# Tuning a nanobody against CopC

The starting design is a nanobody (VHH) that meets its target, the copper homeostasis periplasmic binding protein CopC from Alphaproteobacteria, through its CDR2 and CDR3 loops. Every structure and binding outcome here comes from computation, not experiment.

Target sequence: MRRVFVSAAAALLVVAGAANAHPKLVSATPATNATVAKPARVTLRFSEKLMPKFSGADLMMTGMNGMKHAPMKVASAATVAPDGRTLVITPKSPLGAGTYSVAWHVVSADTHRITGNHAFAVK

Starting design: QVQLVESGGGLVQAGGSLRLSCAASGRTSSLKAMGWFRQAQGKEREFVATILLKLGLTYYTNSVKGRFTISRDDATNTVYLQMNSLKPEDTAIYYCAAATKLGLLLFEEPGDYDYWGQGTQVTVSS

Predicted complex (target, then binder):
């Protein structure tokens, strides 16, 4: 009798798990709002495999010398790593001290689209 | 089963325009993508364009970017290829294709598509 009740609870968790089909940002380097020295790249790991042809990002500098300014696009390339789940943003030149935002968009292989922003600072 | 019927092919002078249509019928709710391929005389079938049916996202081979536009009409399950600024090298049989699955990288391979139309000839004269 108790095993049947536990099985019913597990079935509800399975239904909730199916609702998690949308890609979610799981981790990032630099971490959200972290201050780091001279990062070579930004990595964004997602919960789902991504379609590279429809996933990408723009890197923006949002402030310098402790003052915010209008977002300025920073030359970079965005690619999906071989694991299929990590969006890698590589600046074409070393990042100067300041605040940055990555405006990203991803499409999962099951055709769910999500957008977002990821902020960090360089010292 | 899904059936695809192309129309709109024909003869057109270089610099001209043509619009191809592909009507899908049958179990169309299973389709994830529809696209166009072309095959010139003596060449292998090559990718032209695709559209993701749920999101409306499009992807083109480089040689047609800026000249061709793929679009769809959800109400009629019809996909279009608007071909502008046509060149003699665009001469080919154009095939509509539909896929029930999406790969991470493989929209461009004929093997990614489960259903095919019979083709419609496009001839661009110089």
């Amino acid at each position: 009798m108790r095993r049947v009740f536990v099985s019913a609870a597990a079935a509800l968790l399975v239904v909730a798990g199916a609702a998690n089909a949308h890609p979610k940002l799981v981790s990032a380097t630099p971490a959200t709002n972290a201050t780091v020295a001279k990062p070579a790249r930004v990595t964004l790991r997602f919960s789902e495999k991504l379609m590279p042809k429809f996933s990408g990002a723009d890197l923006m500098m949002t402030g310098m010398n402790g003052m915010k300014h209008a977002p300025m696009k920073v030359a970079s390339a965005a690619t999906v790593a071989p694991d299929g789940r990590t969006l890698v943003i590589t600046p074409k030149s070393p990042l100067g001290a300041g605040t940055y935002s990555v405006a990203w968009h991803v499409v999962s292989a099951d055709t769910h689209r999500i957008t977002g922003n990821h902020a960090f600072a360089v010292k | 089963q899904v059936q695809l019927v192309e129309s709109g092919g024909g003869l057109v002078q270089a610099g001209g325009s043509l619009r191809l249509s592909c009507a899908a019928s049958g179990r169309t709710s299973s389709l994830k993508a529809m696209g166009w391929f072309r095959q010139a005389q003596g060449k292998e079938r090559e990718f032209v364009a695709t559209i993701l049916l749920k999101l409306g996202l499009t992807y083109y081979t480089n040689s047609v970017k800026g000249r061709f536009t793929i679009s769809r009409d959800d109400a009629t399950n019809t996909v279009y290829l608007q071909m502008n600024s046509l060149k003699p090298e665009d001469t080919a049989i154009y095939y509509c294709a539909a896929a029930t699955k999406l790969g991470l990288l493989l929209f461009e391979e004929p093997g990614d598509y489960d259903y095919w139309g019979q083709g419609t000839q496009v001839t661009v004269s110089s």

Numbering runs sequentially along each chain, without an antibody scheme. Target residues are labelled as such; all others belong to the binder.

In CDR2, L52 rests on target M51 and F54, L55 on target V107 and T111, and L57 on target F54. Y59 lies against target K53 and F54, hydrogen-bonding to the lysine. In CDR3, L102 meets target M51 and T111, L104 meets target K49, and F107 covers target M51, K53 and F54. E108 forms a salt bridge with target K53.

Each design is compared with the baseline, the best design so far, which is initially this one.

## Design 1

Q: What do L102E and F107Y in CDR3 do?

A: Predicted affinity falls, and no reliable pose emerges. Both original side chains touch target M51, so adding a charge and a hydroxyl beside that greasy methionine may be costly. Neither edit is kept.

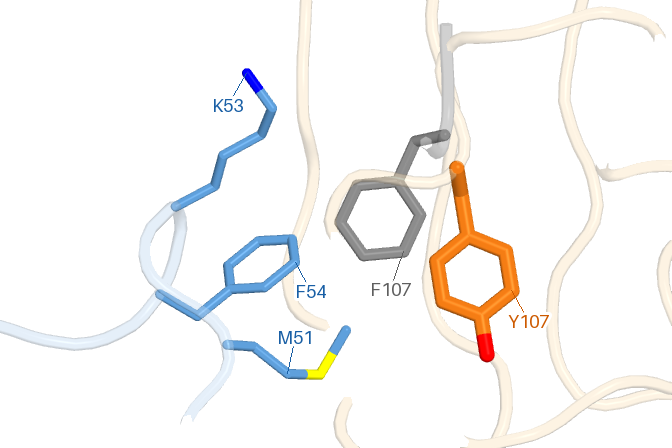
F107Y, laid onto the earlier pose near target M51, K53 and F54, with the old side chain gray, the new one orange and target residues blue. The close-ups each come from a single predicted structure, whose polar contacts are dashed; the description keeps to bonds found in a majority of the models.

## Design 2

Q: How does CDR2 respond to L52I and Y59R?

A: This is a poorer predicted binder. L52 and Y59 both lean on target F54 in the baseline, but the variant cannot be placed with confidence, so contacts cannot explain the loss.

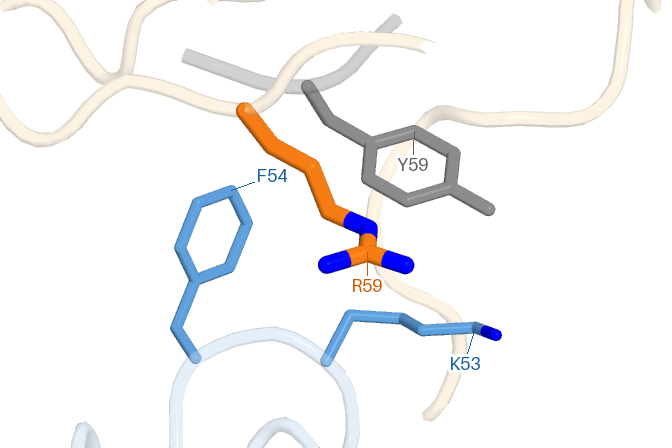
Y59R beside target K53 and F54.

## Design 3

Q: What follows from L57V with Y59N?

A: The result is a predicted loss, again with an uncertain pose. Both edits shrink side chains that cover target F54, which may leave its ring too exposed. The starting design remains the baseline.

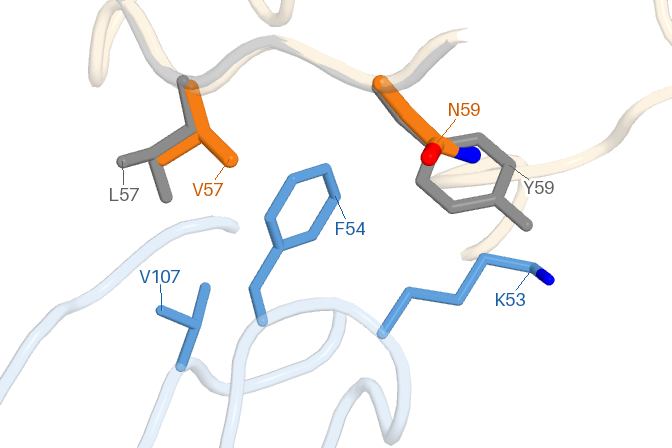
L57V and Y59N, laid onto the earlier pose near target K53, F54 and V107.

## Design 4

Q: How do A33L in CDR1 and L106D in CDR3 fare?

A: Predicted affinity rises, and both edits join the baseline. Neither original residue has a steady target contact, nor does L33, while D106 just grazes target K53. L52 trades target M51 for T111, and Y59 loses its hydrogen bond. An acid near a lysine may help, but these contacts do little to explain the gain.

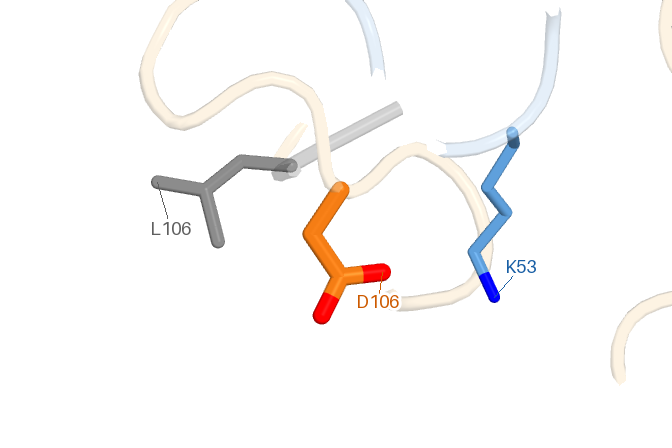
L106D beside target K53.

## Design 5

Q: What is the effect of Y59G with E108R?

A: Predicted affinity falls sharply, leaving no dependable pose. Glycine removes the ring lying on target K53 and F54, while arginine puts a positive charge where E108 pairs with that lysine. Either could contribute.

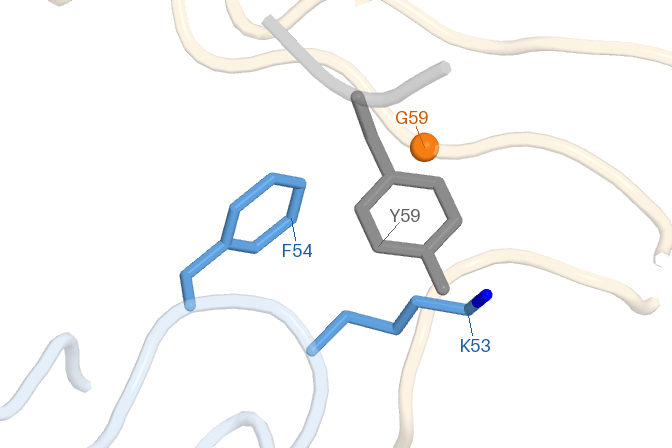
Y59G beside target K53 and F54.

## Design 6

Q: What happens when CDR3 takes L104D and F107V?

A: The pair yields a predicted gain and is carried forward. L104 has no steady contact in the baseline, whereas D104 forms a salt bridge with target K49. The smaller V107 keeps target K53 but gives up target F54.

L52 regains target M51 and Y59 its hydrogen bond, while E108 loses its salt bridge. The new charge pair is a plausible source of the gain, though it is not tested alone.

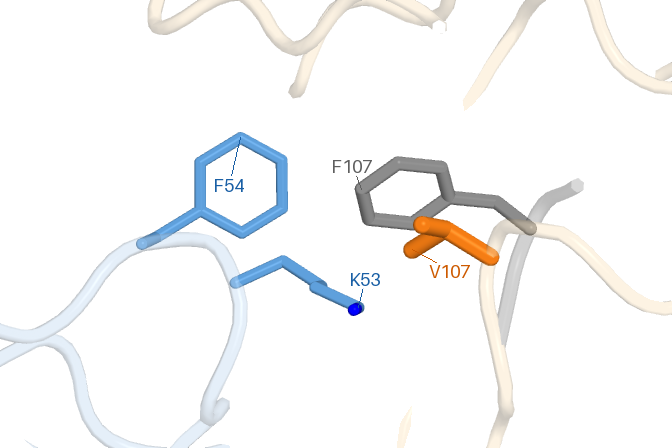
F107V beside target K53 and F54.

## Design 7

Q: What does A99P, early in CDR3, do on its own?

A: It makes a better predicted binder, which becomes the baseline. Neither alanine nor proline steadily touches the target, but D104 now also packs against target K49. Proline restricts the backbone, so it may steady the loop.

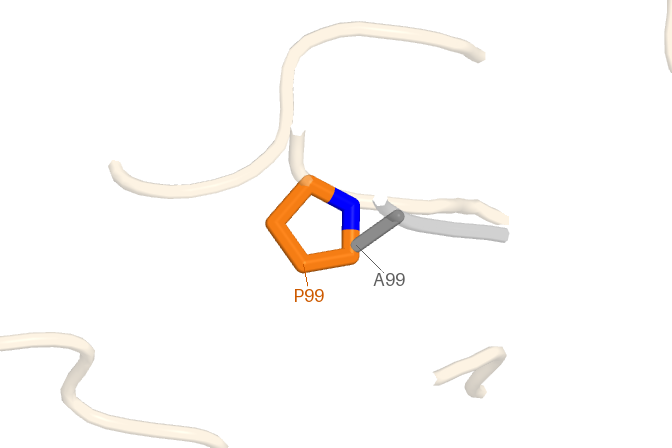
A99P, with no target residue close enough to be drawn.

## Design 8

Q: How do L55A and L102Y compare with the baseline?

A: They bring a large predicted loss. A55 no longer reaches target V107 and T111. L102 sits on target M51 and A109, whereas Y102 only brushes A109. L52 picks up target V107, and D104 loses its packing on target K49. Apparently neither a methyl group nor a bulky ring reproduces the fit of these leucines.

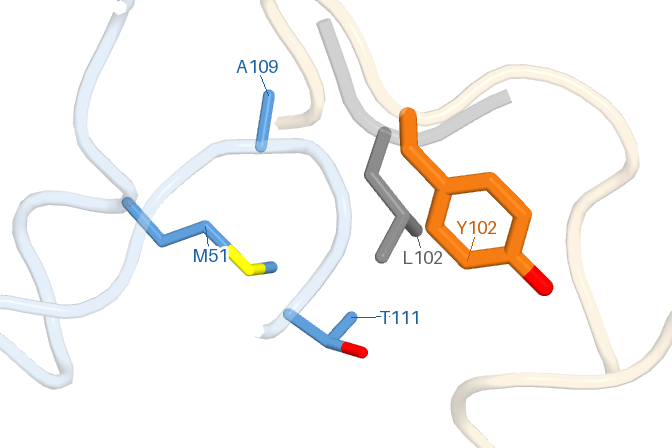
L102Y beside target M51, A109 and T111.

## Design 9

Q: What comes of pairing L52I with G103I?

A: Predicted affinity rises, and both edits are kept. I52 holds target M51 and F54 and adds T111. I103 packs on target A109, which glycine hardly touches. T50 also meets target F54, and binder K54 hydrogen-bonds to the backbone of target T111, though D104 packs less on target K49.

Broader nonpolar coverage probably helps. L52I also appears in design 2, so its outcome seems to depend on the accompanying residues.

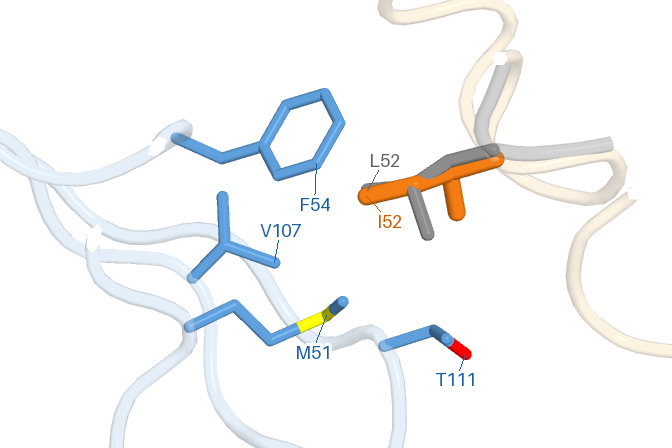
L52I beside target M51, F54, V107 and T111.

## Design 10

Q: Where does Y59R lead when combined with L105I?

A: Predicted affinity is essentially unchanged, so the baseline stays. R59 keeps tyrosine's packing on target K53 and F54 and hydrogen-bonds to the lysine's backbone. I105 loses a faint contact with target M51.

D106 gains a salt bridge with target K53, E108 packs on that lysine, and binder V107 reaches target F54. Extra contacts evidently need not add up to a predicted gain.

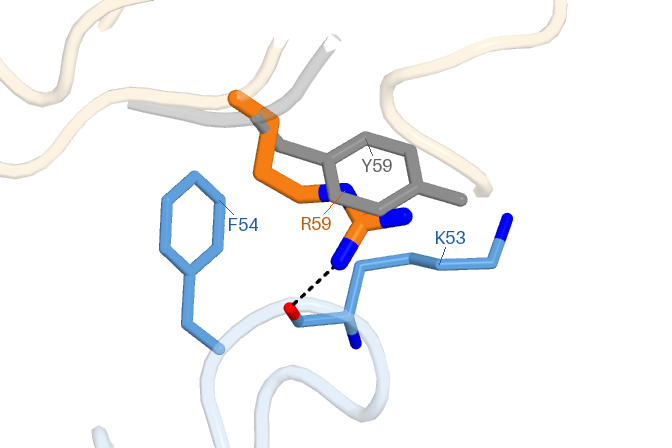
Y59R beside target K53 and F54.

## Design 11

Q: What does the single CDR2 edit K54N change?

A: Predicted affinity holds level, and the edit is not adopted. Binder K54 hydrogen-bonds to target H112 and the backbone of target T111. N54 keeps the backbone bond and swaps the other for a second bond to T111, while L55 slips off target V107. A positive charge seems unnecessary here.

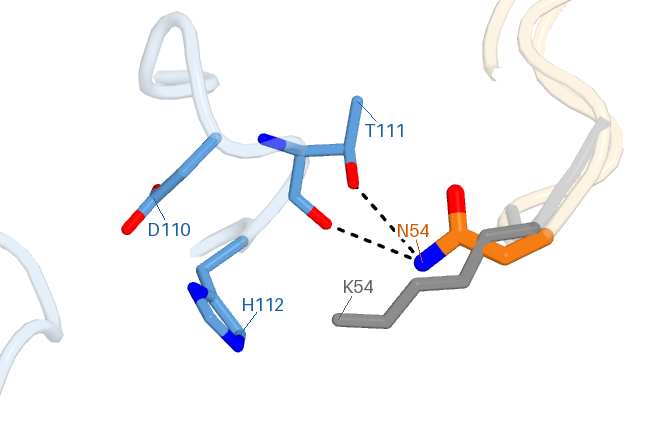
K54N beside target D110, T111 and H112.

## Design 12

Q: What results from Y59R together with L102Y?

A: This is a much poorer predicted binder, and its pose shifts. R59 makes the same contacts as in design 10, but Y102 keeps only target A109, losing M51. T50 leaves target F54, I103 leaves target A109, and the salt bridge from D104 to target K49 breaks.

Since Y59R is tolerated in design 10, suspicion falls on L102Y, whose ring may not fit.

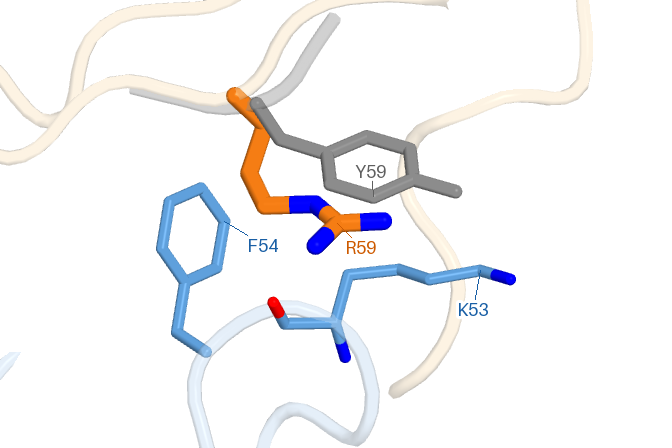
Y59R beside target K53 and F54.

## Design 13

Q: How do L57F and V107Q affect the design?

A: Predicted affinity falls steeply. F57 extends from target F54 to target V107 and R113, and Q107 adds target F54 to its contact with target K53. Y59 gains a hydrogen bond to that lysine, while T50 loses target F54. Crowding around target F54 is possible, but the contacts offer no clear explanation.

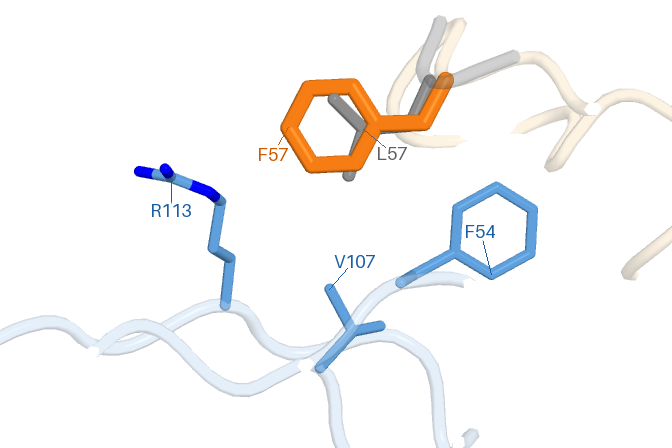
L57F beside target F54, V107 and R113.

## Design 14

Q: What do L55H and T58Y do in CDR2?

A: The outcome is a predicted loss. H55 exchanges leucine's packing on target V107 and T111 for a hydrogen bond to that threonine's backbone, and binder K54 loses its own bond there. Position 58 only skims target F54 either way. Losing the nonpolar cover seems the likelier cost.

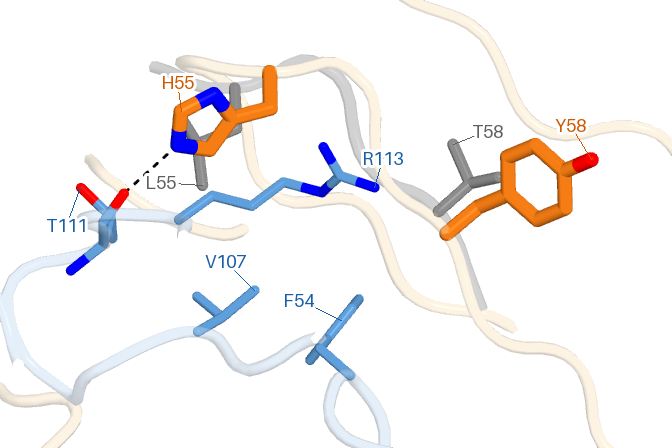
L55H and T58Y near target F54, V107, T111 and R113.

## Design 15

Q: How does the combination of L55T and L57M fare?

A: Predicted affinity falls a long way. T55 loses target V107 and scarcely reaches target T111, while M57 spreads from target F54 to V107 and R113. I52 leaves target M51, and binder K54 loses its bond to the backbone of target T111. The longer reach at 57 apparently cannot offset the weakened neighbouring contacts.

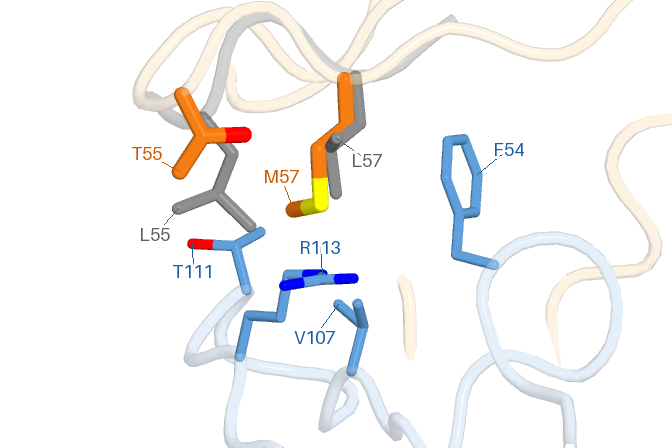
L57M and L55T near target F54, V107, T111 and R113.

## Design 16

Q: What is the result of L55M with D104N?

A: The design is a poorer predicted binder. M55 keeps target T111 but misses target V107, and binder K54 adds packing on target T111. Neutral N104 reduces the salt bridge with target K49 to a hydrogen bond. Leucine's shape, aspartate's charge or both may matter.

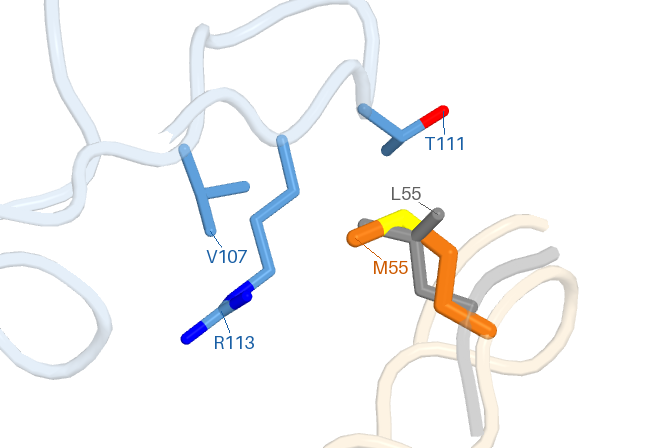
L55M beside target V107, T111 and R113.

## Design 17

Q: What does L105F alone do in CDR3?

A: There is no appreciable predicted gain or loss, and the baseline stands. Leucine and phenylalanine each make only glancing contact with target M51, suggesting a tolerant position at the rim.

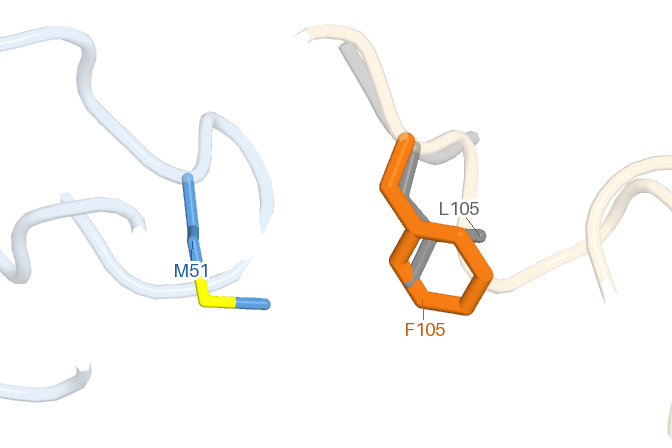
L105F beside target M51.

## Design 18

Q: What happens with L33Y and L57F?

A: A large predicted loss follows. L33 merely grazes target M51, whereas Y33 presses on target M51, F54 and T111. F57 keeps target F54 and adds R113. Meanwhile I52 loses target M51, and L102 loses both target M51 and A109. The tyrosine may displace better-fitting neighbours, although L57F also appears in another large predicted loss.

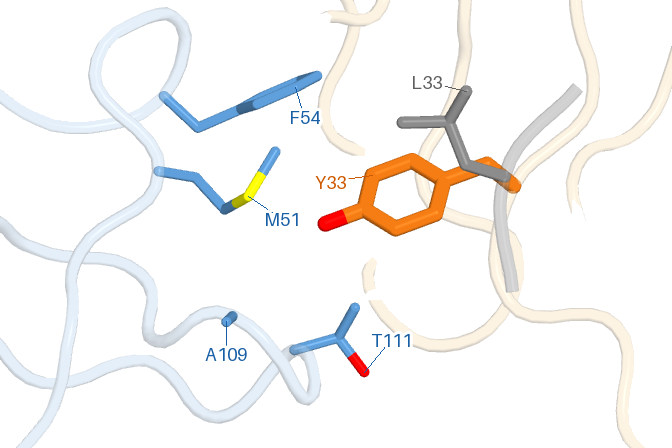
L33Y beside target M51, F54, A109 and T111.

## The final design

Design 9 is the best overall, a far better predicted binder than the start, with a confidently modelled interface. It carries A33L, L52I, A99P, G103I, L104D, L106D and F107V.

Final sequence: QVQLVESGGGLVQAGGSLRLSCAASGRTSSLKLMGWFRQAQGKEREFVATIILKLGLTYYTNSVKGRFTISRDDATNTVYLQMNSLKPEDTAIYYCAAPTKLIDLDVEEPGDYDYWGQGTQVTVSS

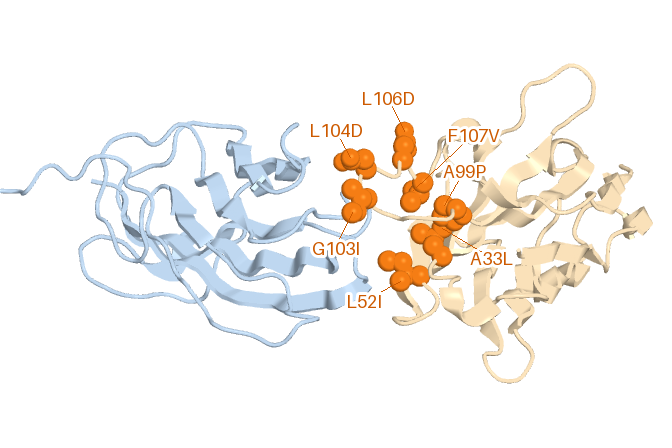
The final complex, with the target pale blue, the binder pale orange and side chains that differ from the start as orange spheres.

## What CopC wants from a binder

The predictions favor medium-sized aliphatic side chains over target M51, F54, V107, A109 and T111. Binder I52, L55, L57, L102 and I103 supply them, supported by T50 on target F54 and K32 on target T111. Every design replacing L55, L57 or L102 is a predicted loss, although each also carries a second edit.

Around this patch, the predictions favor an acid at binder 104 facing target K49 and a hydrogen-bonding side chain at binder 54 for the backbone of target T111. Position 59 suits a large residue spanning target K53 and F54: tyrosine or, in some settings, arginine. Valine suffices at binder 107 against target K53, and proline at 99 appears to help indirectly.

The predictions argue against aromatic rings at binder 33, 57 and 102, small side chains at 59, and small or polar ones at 55. Above all, they disfavor added bulk that gains contacts by dislodging the isoleucines and leucines already in place.